Q: What is the target, and where does the binder sit?

A: It is the ATP synthase epsilon chain of Streptococcus pyogenes serotype M2. An antibody Fv is modelled against a site made mostly of strands, with both hydrophobic and charged side chains.

Q: Here is the target: MTQMTVQVVTPDGIKYDHHAKCISVTTPDGEMGILPNHINLIAPLQVHEMKIRRGGEDEKVDWIAINGGIIEIKDNVVTIVADSAERDRDIDVSRAERAKLRAEREIAQAETTHNIDEVRRAKVALRRALNRINVSKK

And the starting Fv: VH: QVQLVQSGAEVKKPGASVKVSCKASGYTFTFDLMHWVRQAPGQGLEWMGRIMPRFGWIKYAPRLQDRVTMTRDTSTSTVYMELSSLRSEDTAVYYCARFEGGALVYWGQGTTVTVSS VL: DVVMTQSPLSLPVTLGQPASISCKSSQSFDSDDEEYRINWFQQRPGQSPRRLIYWDGNRASGVPDRFSGSGSGTDFTLKISRVEAEDVGVYYCMQHMHVPATFGQGTRLEIK

Modelled complex:
Amino acid sequence: MTQMTVQVVTPDGIKYDHHAKCISVTTPDGEMGILPNHINLIAPLQVHEMKIRRGGEDEKVDWIAINGGIIEIKDNVVTIVADSAERDRDIDVSRAERAKLRAEREIAQAETTHNIDEVRRAKVALRRALNRINVSKK
Amino acid sequence: QVQLVQSGAEVKKPGASVKVSCKASGYTFTFDLMHWVRQAPGQGLEWMGRIMPRFGWIKYAPRLQDRVTMTRDTSTSTVYMELSSLRSEDTAVYYCARFEGGALVYWGQGTTVTVSS
Amino acid sequence: DVVMTQSPLSLPVTLGQPASISCKSSQSFDSDDEEYRINWFQQRPGQSPRRLIYWDGNRASGVPDRFSGSGSGTDFTLKISRVEAEDVGVYYCMQHMHVPATFGQGTRLEIK
């Protein structure tokens, strides 16, 4: 096969479904590039951008904010299962920037009270907000 | 190698319920979406809903959501569709199907449900 | 609900001649990425449906190259360049990005 199918699925529905020549994702072990006919795999994904190179003459590139999830590769189908995911054009940048500021305040406050669980949650929220802001820029 | 095998034909009275099973063979444990589609005699296809078996994420057709329940048993690679308060208009062949994206597409053989007094 | 409208509903064709089936959606899909998100299924008499074409006019595995899909906006077309006897059946277009997923009414293709 000269291309693969890429799907991004969330509880709210399918957020992306296209053919691709190449996909870049980020796992806890680092960046992973995926080409057609990849072996079967299941792996966790970091909160990070996903890059999809669509084939054809236009060589389109799509960017998606993946806010935590799992990648499955099977039978030349790549499925991302995520709590939330947004394409660059679907991101409300103002909302993401407000979420960033809120998370930063929550981290500072939680550190003064030594609430380790609250700091951890606020840092995840910050990472998600930064991811959305980064993807919204291209 | 992968097959979707459905339970057998059923005859029901109005007001009863029916539960159709769909077993995936070939040891597929998947994040794929499994769809349910029905076809009344001489009619076209109607989508009933979908389930993502691994996490149980479900979307129902709004017209049926008050009467349809979809469940799964991941240990047996089986999904189920239950339709309650049956009417004569629910007489149809019921299919489970996997047809997302460029993946290999599988349809079950169909399960005939007949609702008659 | 997105309504998918097929035409014609009955399509008698002479063997070896082309056939064309139209499908119109009541809404544009929420995408300006140039991908039209239409599937085409074939249902032969007494059989389960079979996918012919998926998004962007891609032929499914094992589908002959005489089948092609095209379209833009809300207007989509399935073409068979030379109809063969095995092509007899009912053809459905379908969208499944919006809930509920919806099918066209079906086009019965018959050999004259």
């Amino acid at each position: 096969m000269t291309q693969m199918t890429v799907q991004v699925v969330t509880p709210d529905g399918i957020k992306y479904d296209h053919h691709a020549k190449c996909i870049s994702v980020t796992t806890p072990d680092g960046e992973m590039g995926i080409l057609p006919n990849h072996i079967n795999l299941i792996a966790p994904l970091q909160v990070h951008e996903m890059k999809i190179r669509r084939g054809g003459e236009d060589e389109k590139v799509d960017w998606i904010a993946i806010n935590g999830g799992i990648i499955e590769i099977k039978d030349n189908v790549v499925t991302i299962v995520a709590d939330s995911a947004e394409r660059d054009r679907d991101i409300d940048v103002s909302r993401a920037e407000r979420a960033k500021l809120r998370a930063e305040r929550e981290i500072a406050q939680a550190e003064t009270t030594h609430n380790i669980d609250e700091v951890r949650r606020a840092k995840v929220a910050l990472r998600r907000a930064l991811n959305r802001i980064n993807v919204s820029k291209k | 190698q992968v097959q979707l095998v459905q339970s057998g034909a059923e005859v029901k009275k109005p007001g009863a319920s029916v539960k159709v099973s769909c077993k995936a063979s070939g040891y597929t444990f998947t994040f794929d979406l499994m769809h349910w589609v029905r076809q009344a005699p001489g009619q076209g296809l109607e989508w009933m809903g979908r389930i993502m078996p691994r996490f149980g994420w479900i979307k129902y057709a709004p017209r049926l959501q008050d009467r349809v329940t979809m469940t799964r048993d991941t240990s047996t690679s089986t999904v189920y569709m239950e339709l309650s308060s049956l009417r004569s208009e629910d007489t149809a062949v019921y299919y489970c199907a996997r047809f997302e994206g460029g993946a290999l597409v599988y349809w079950g053989q169909g399960t005939t449900v007949t609702v008659s007094s | 609900d997105v309504v998918m409208t097929q035409s014609p509903l009955s399509l008698p064709v002479t063997l070896g001649q082309p056939a064309s089936i139209s499908c119109k959606s009541s809404q544009s899909f929420d995408s300006d990425d140039e991908e039209y998100r239409i599937n085409w299924f074939q249902q032969r008499p007494g059989q389960s449906p079979r996918r012919l074409i998926y998004w962007d006019g891609n032929r499914a595995s094992g589908v002959p190259d005489r089948f092609s899909g095209s379209g833009s906006g809300t207007d989509f077309t399935l073409k068979i360049s030379r109809v063969e006897a095995e092509d007899v059946g009912v053809y459905y277009c379908m969208q499944h990005m919006h809930v509920p997923a919806t099918f066209g009414q079906g086009t019965r293709l018959e050999i004259k």

How should I read the results?

A: The structures and their effects on binding are computed, with no experimental test. HC and LC mark the binder's heavy and light chains, each numbered sequentially; residues without either label are the target's. Each mutant is built on and compared with the incumbent, the best design so far.

Q: So if I introduce HC D32Q and HC G101N, does predicted binding go down?

A: No, it goes up, and both swaps carry forward. HC Gln32 removes a negative charge beside Glu72, probably easing repulsion. HC Asn101 rests against Thr5 and hydrogen bonds to it, while the HC Gly102 backbone loses its bond there. Either swap could account for the gain.

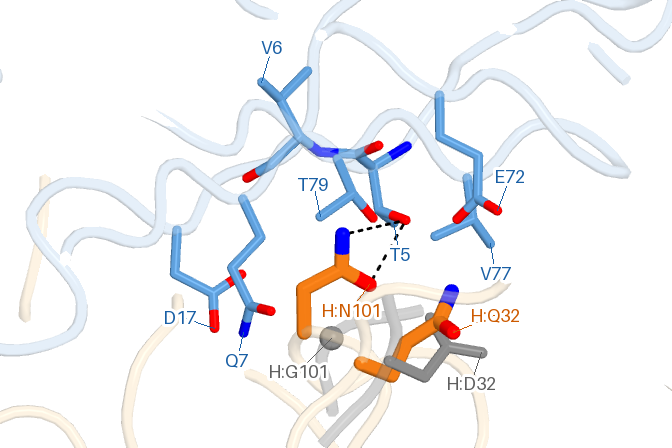
HC G101N and D32Q near Thr5, Gln7 and Glu72, with old side chains gray, new ones orange and target residues blue. In every panel, a dashed line is a polar contact in that particular model; the text goes by what most predictions agree on, which may be fewer bonds.

Q: Evaluate HC R50W, K59N and N101Y with LC Y36Q: better binder, worse binder, or equivalent?

A: A worse binder, as modelled, so the incumbent stays. HC Trp50 reaches Gly13, but HC Asn59 largely lets go of Asp12. HC Tyr101 trades the Thr5 hydrogen bond for one to the Asp75 backbone. The pose shifts, perhaps to accommodate the bulky rings.

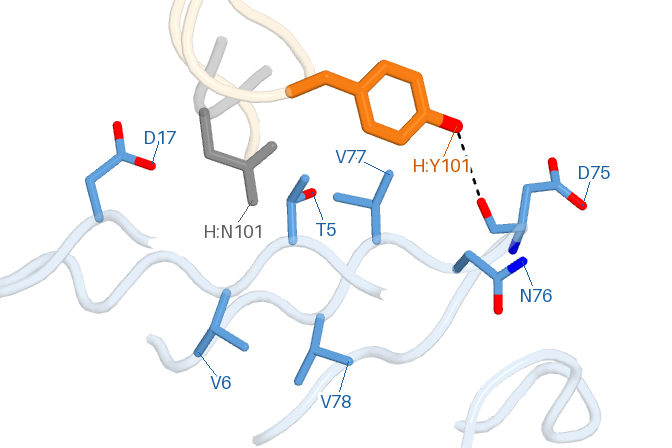
HC N101Y near Thr5, Asp75 and Val77.

Q: Does the mutant with HC F29L, T30L, F31L and A103G enhance predicted binding?

A: No, binding is about the same, and the swaps are dropped. HC Leu31 loses the phenylalanine's hydrophobic contacts with Ile42 and Ile70. HC Leu29 newly meets Glu72 and Lys74, which may compensate.

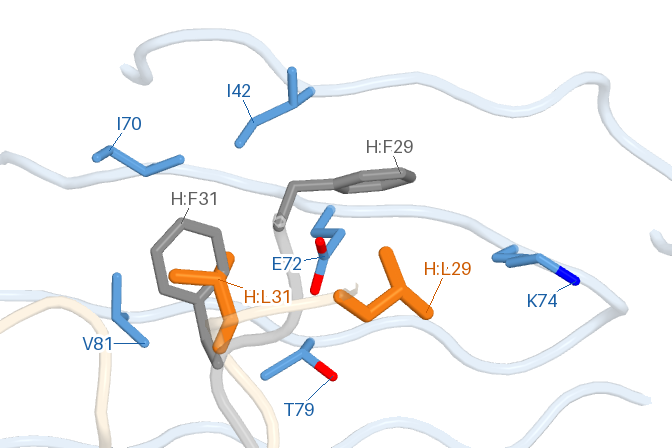
HC F31L and F29L near Ile42, Ile70, Glu72 and Lys74.

Q: Is HC M52L with HC F99W better, worse, or the same as the incumbent?

A: Far worse in prediction. In the incumbent, HC Met52 lies against Val81 and HC Phe99 grazes Gln7. The mutant cannot be placed reliably on the target, so contacts cannot explain the loss.

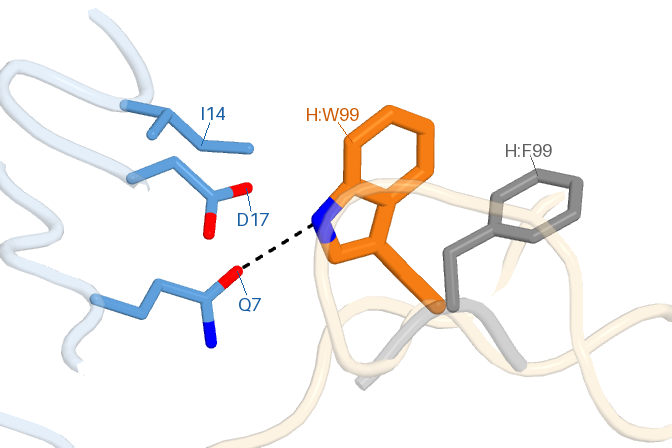
HC F99W near Gln7, Ile14 and Asp17.

Q: Tell me what HC T28S, M52L, F55K and E100L do to predicted affinity.

A: They raise it greatly, making this the incumbent. HC Ser28 bonds to Glu72 and HC Leu100 settles against Val77, where neither predecessor had steady contact. HC Leu52 and HC Lys55 maintain contact with Val81, and HC Gln32 gains a bond to Gln7. Replacing an acid with leucine beside a valine plausibly helps, though no swap is isolated.

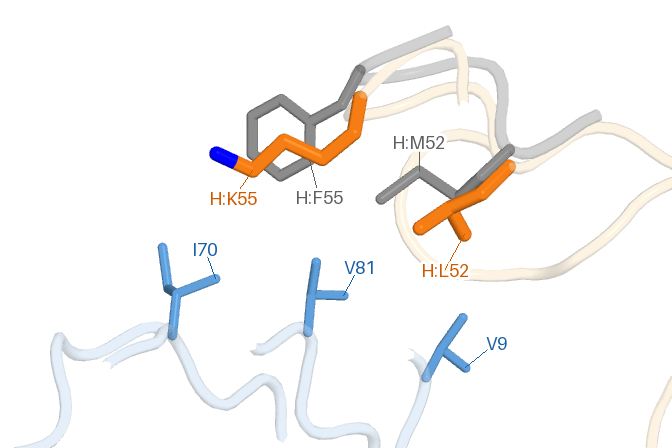
HC F55K and M52L near Val9, Ile70 and Val81.

Q: If I introduce HC F99W and V105D with LC D30R and E34G, does predicted binding go down?

A: No, it holds roughly steady, and the incumbent stays. HC Trp99 keeps the Ile14 contact and hydrogen bonds to Asp17, but the HC Gly102 backbone loses its own Asp17 bond, possibly an even trade. The other swapped positions make no lasting contact.

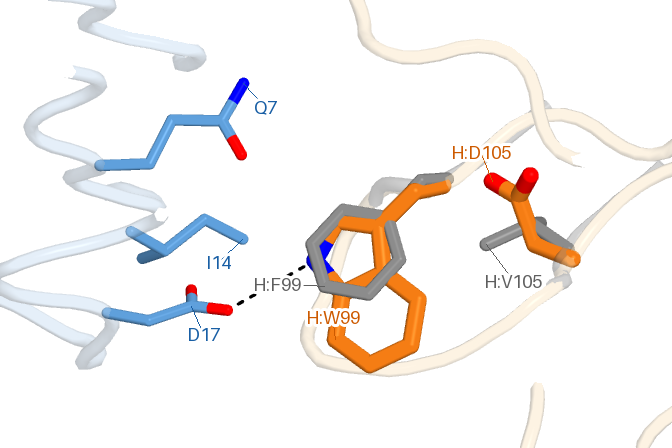
HC F99W and V105D, shown with Ile14 and Asp17.

Q: Evaluate HC Q32F and K55F with LC D32Y and W55H: better, worse, or equivalent?

A: A far worse predicted binder, with no dependable pose to show why. The swaps replace several working residues: HC Gln32 bonds to Gln7 and Thr79, HC Lys55 meets Val81, LC Asp32 pairs with Arg89, and LC Trp55 spans Asp17, His18 and His19.

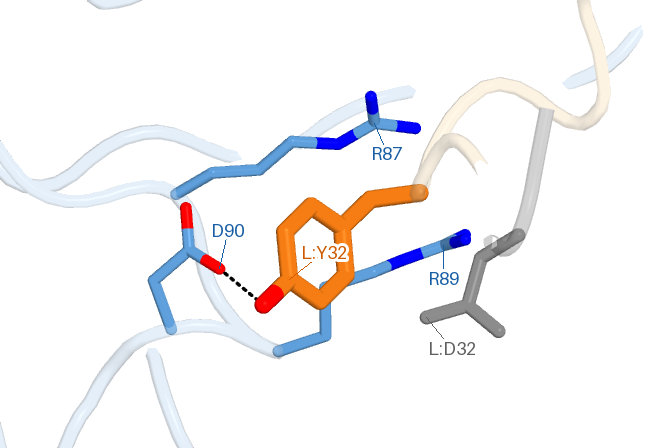
LC D32Y near Arg87, Arg89 and Asp90.

Q: Do HC F31L, R54L and L100Y with LC D30L enhance binding?

A: No, they sharply reduce predicted binding. HC Phe31 covers Ile42, Ile70, Glu72, Thr79 and Val81, whereas leucine keeps only Glu72. HC Tyr100 still meets Val77, but HC Trp57 loses Val9. Thinner hydrophobic coverage is a plausible cause, although HC F31L is tolerated in the earlier combination.

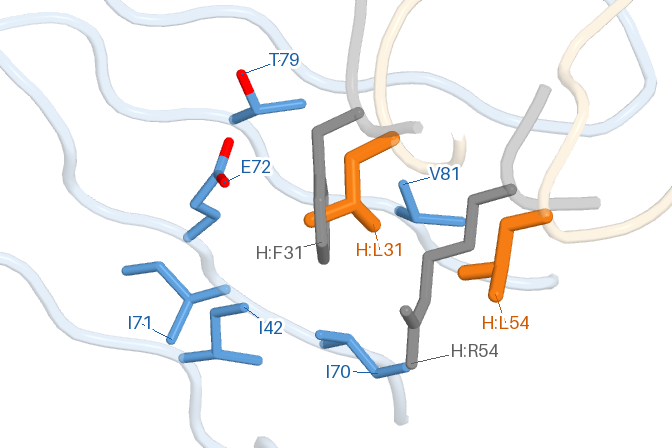
HC F31L and R54L near Ile42, Ile70 and Val81.

Q: Is HC Q32R and R54L plus LC E35V and R37Q better, worse, or the same as the incumbent?

A: Worse, by prediction. HC Arg32 gains a salt bridge to Glu72 but gives up the Gln7 bond, and HC Leu54 reaches Val81. The LC swaps remove hydrogen bonds to His18 and the Asp17 backbone, and HC Asn101 loses its Thr5 bond. These losses may outweigh the new charge pair.

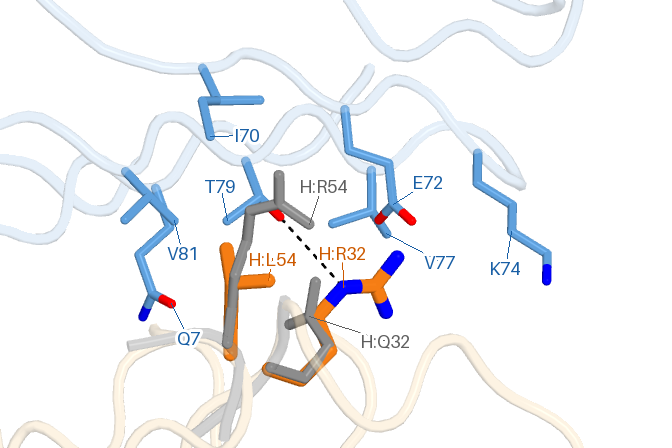
HC Q32R and R54L near Glu72, Thr79 and Val81.

Q: Tell me what HC F99W with LC E35V does to affinity.

A: It leaves predicted affinity essentially unchanged, so neither is kept. HC Trp99 touches Ile14 as phenylalanine does. LC Val35 leans on His18 without hydrogen bonding, and LC Arg37 also loses its His18 bond. New interactions, including a salt bridge from LC Glu34 to target Arg54, may offset that.

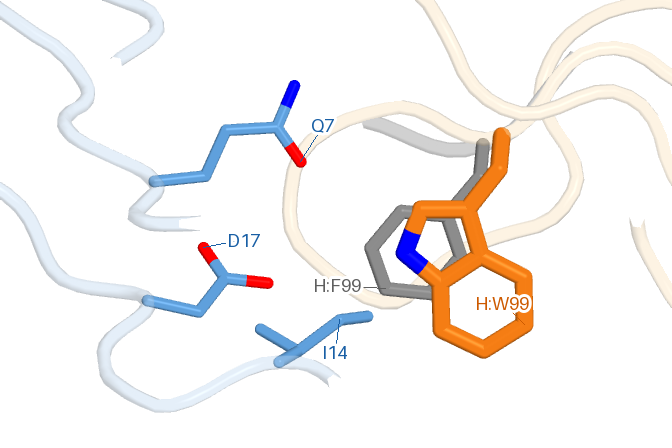
HC F99W beside Gln7, Ile14 and Asp17.

Q: So if I introduce HC S28T, F31L, W57F and L100E, does predicted binding go down?

A: Yes, it drops steeply. HC Thr28 keeps the Glu72 bond and HC Leu31 retains most contacts, but the smaller ring of HC Phe57 loses Val9 and Val81. HC Glu100 puts a charge against hydrophobic Val77. Those last two changes are reasonable suspects, though neither is isolated.

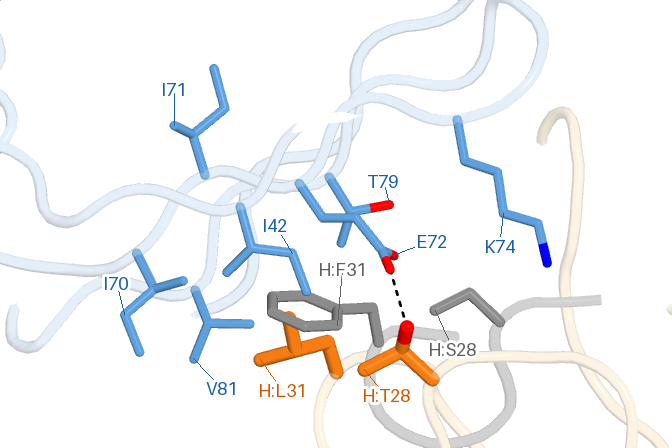
HC F31L and S28T near Ile42, Ile70 and Glu72.

Q: Evaluate HC F99W with LC E34G, E35D and R37W: better, worse, or equivalent?

A: A slightly worse binder in the model. LC Trp37 loses the arginine's bonds to His18 and the Asp17 backbone. HC Trp99 bonds to Asp17 and LC Asp35 adds a salt bridge to target Arg54, which may soften the loss.

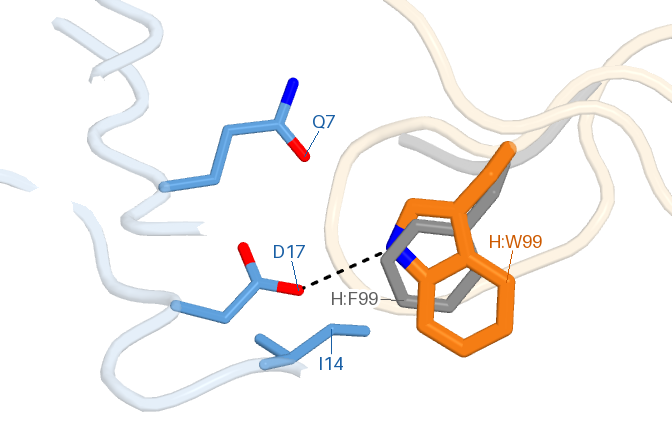
HC F99W with Gln7, Ile14 and Asp17.

Q: Do HC Q32L and R50Y with LC D32Q and D33Y enhance binding?

A: No, predicted binding is about level, and the incumbent stays. HC Leu32 gives up the bonds to Gln7 and Thr79, while HC Tyr50 remains peripheral. The LC swaps forfeit salt bridges to target Arg54, Arg87 and Arg89. However, LC Tyr33 lies along Arg87, Arg89 and Asp90 and bonds to Asp88, and LC Glu35 pairs with Arg87, apparently compensating.

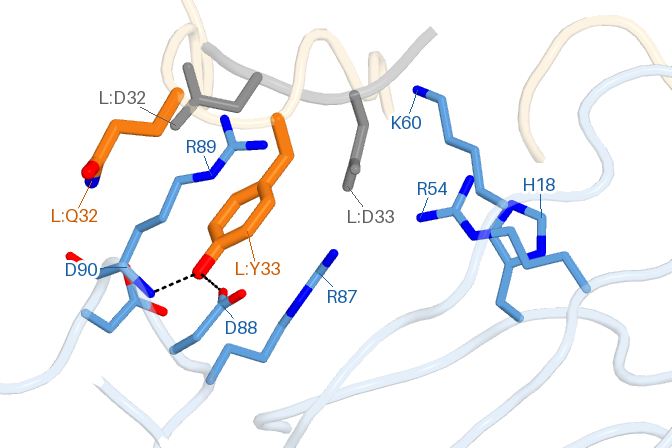
LC D33Y and D32Q near Arg87, Asp88 and Arg89.

Q: Is HC Q32D, R54L and N101D plus LC E34G better, worse, or the same?

A: Far worse, as computed. HC Asp32 loses the Gln7 and Thr79 bonds, and HC Asp101 still bonds to Thr5 but fits less closely. HC Leu54 reaches Val81, while HC Trp57 loses Val9. Adding acids and removing an arginine may be costly on a face that carries Glu72.

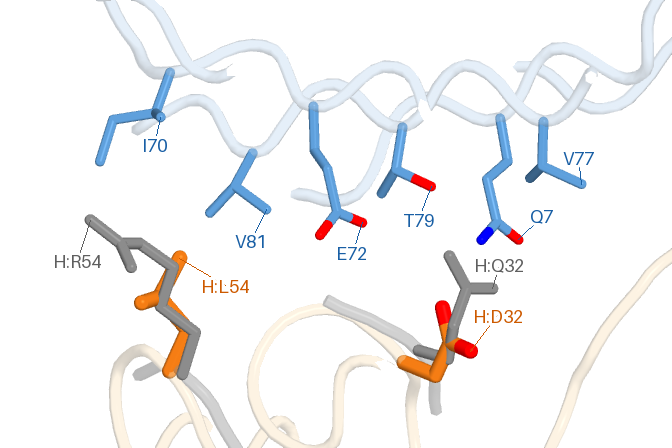
HC Q32D and R54L near Gln7, Glu72, Thr79 and Val81.

Q: Tell me what LC S31D, E34G, E35I and H96S do to predicted affinity.

A: They raise it slightly and are kept. LC Asp31 just brushes Arg89, and LC Gly34 makes no stable contact. LC Ile35 loses the His18 bond, and LC Ser96 loses faint contacts with Ile14 and Asp17. An acid near Arg89 might help, but the contacts do not clearly explain the gain.

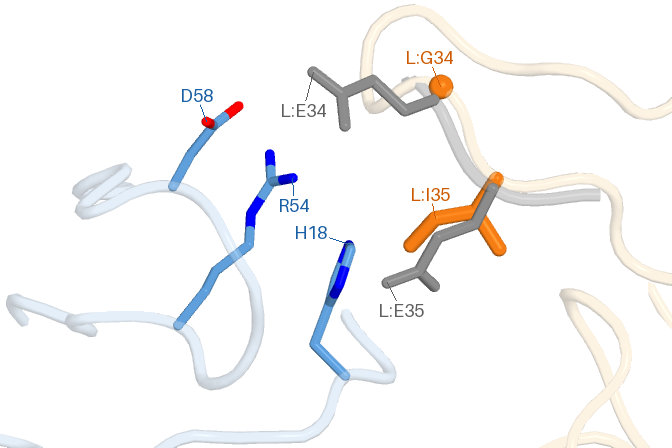
LC E35I and E34G near target His18, Arg54 and Asp58.

Q: Which design is best overall?

A: That latest mutant, which is predicted to bind far better than the start. It carries HC T28S, D32Q, M52L, F55K, E100L and G101N, plus LC S31D, E34G, E35I and H96S.

Its sequence is: VH: QVQLVQSGAEVKKPGASVKVSCKASGYSFTFQLMHWVRQAPGQGLEWMGRILPRKGWIKYAPRLQDRVTMTRDTSTSTVYMELSSLRSEDTAVYYCARFLNGALVYWGQGTTVTVSS VL: DVVMTQSPLSLPVTLGQPASISCKSSQSFDDDDGIYRINWFQQRPGQSPRRLIYWDGNRASGVPDRFSGSGSGTDFTLKISRVEAEDVGVYYCMQSMHVPATFGQGTRLEIK

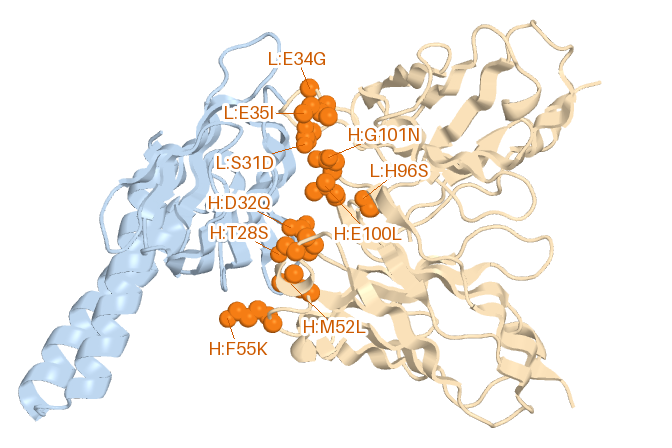
The final complex, with the target pale blue, the binder pale orange and side chains that differ from the start as orange spheres.

Q: What does this target want from a binder?

A: The predictions favor hydrophobic coverage of its strands: large aromatics at HC Phe31, over Ile42 and Ile70, and HC Trp57, over Val9 and Val81, with HC Leu100 against Val77. At HC position 99, tryptophan shows no advantage over phenylalanine on Ile14. Around these, they favor neutral hydrogen bonders: HC Ser28 to Glu72, HC Gln32 to Gln7 and Thr79, and HC Asn101 to Thr5.

They also favor LC Arg37 and LC Trp55 along Asp17 and His18, with LC Asp32 and LC Asp33 facing the target's arginines, although a mutant with glutamine and tyrosine there fares about as well.

Because the swaps come in groups, the warnings are inferences. The predictions argue against acids at HC positions 32, 100 and 101, against shrinking the aromatics at HC positions 31 and 57 without compensation, and against replacing LC Arg37. Every mutant with HC R54L also fares worse, even though that arginine makes little contact.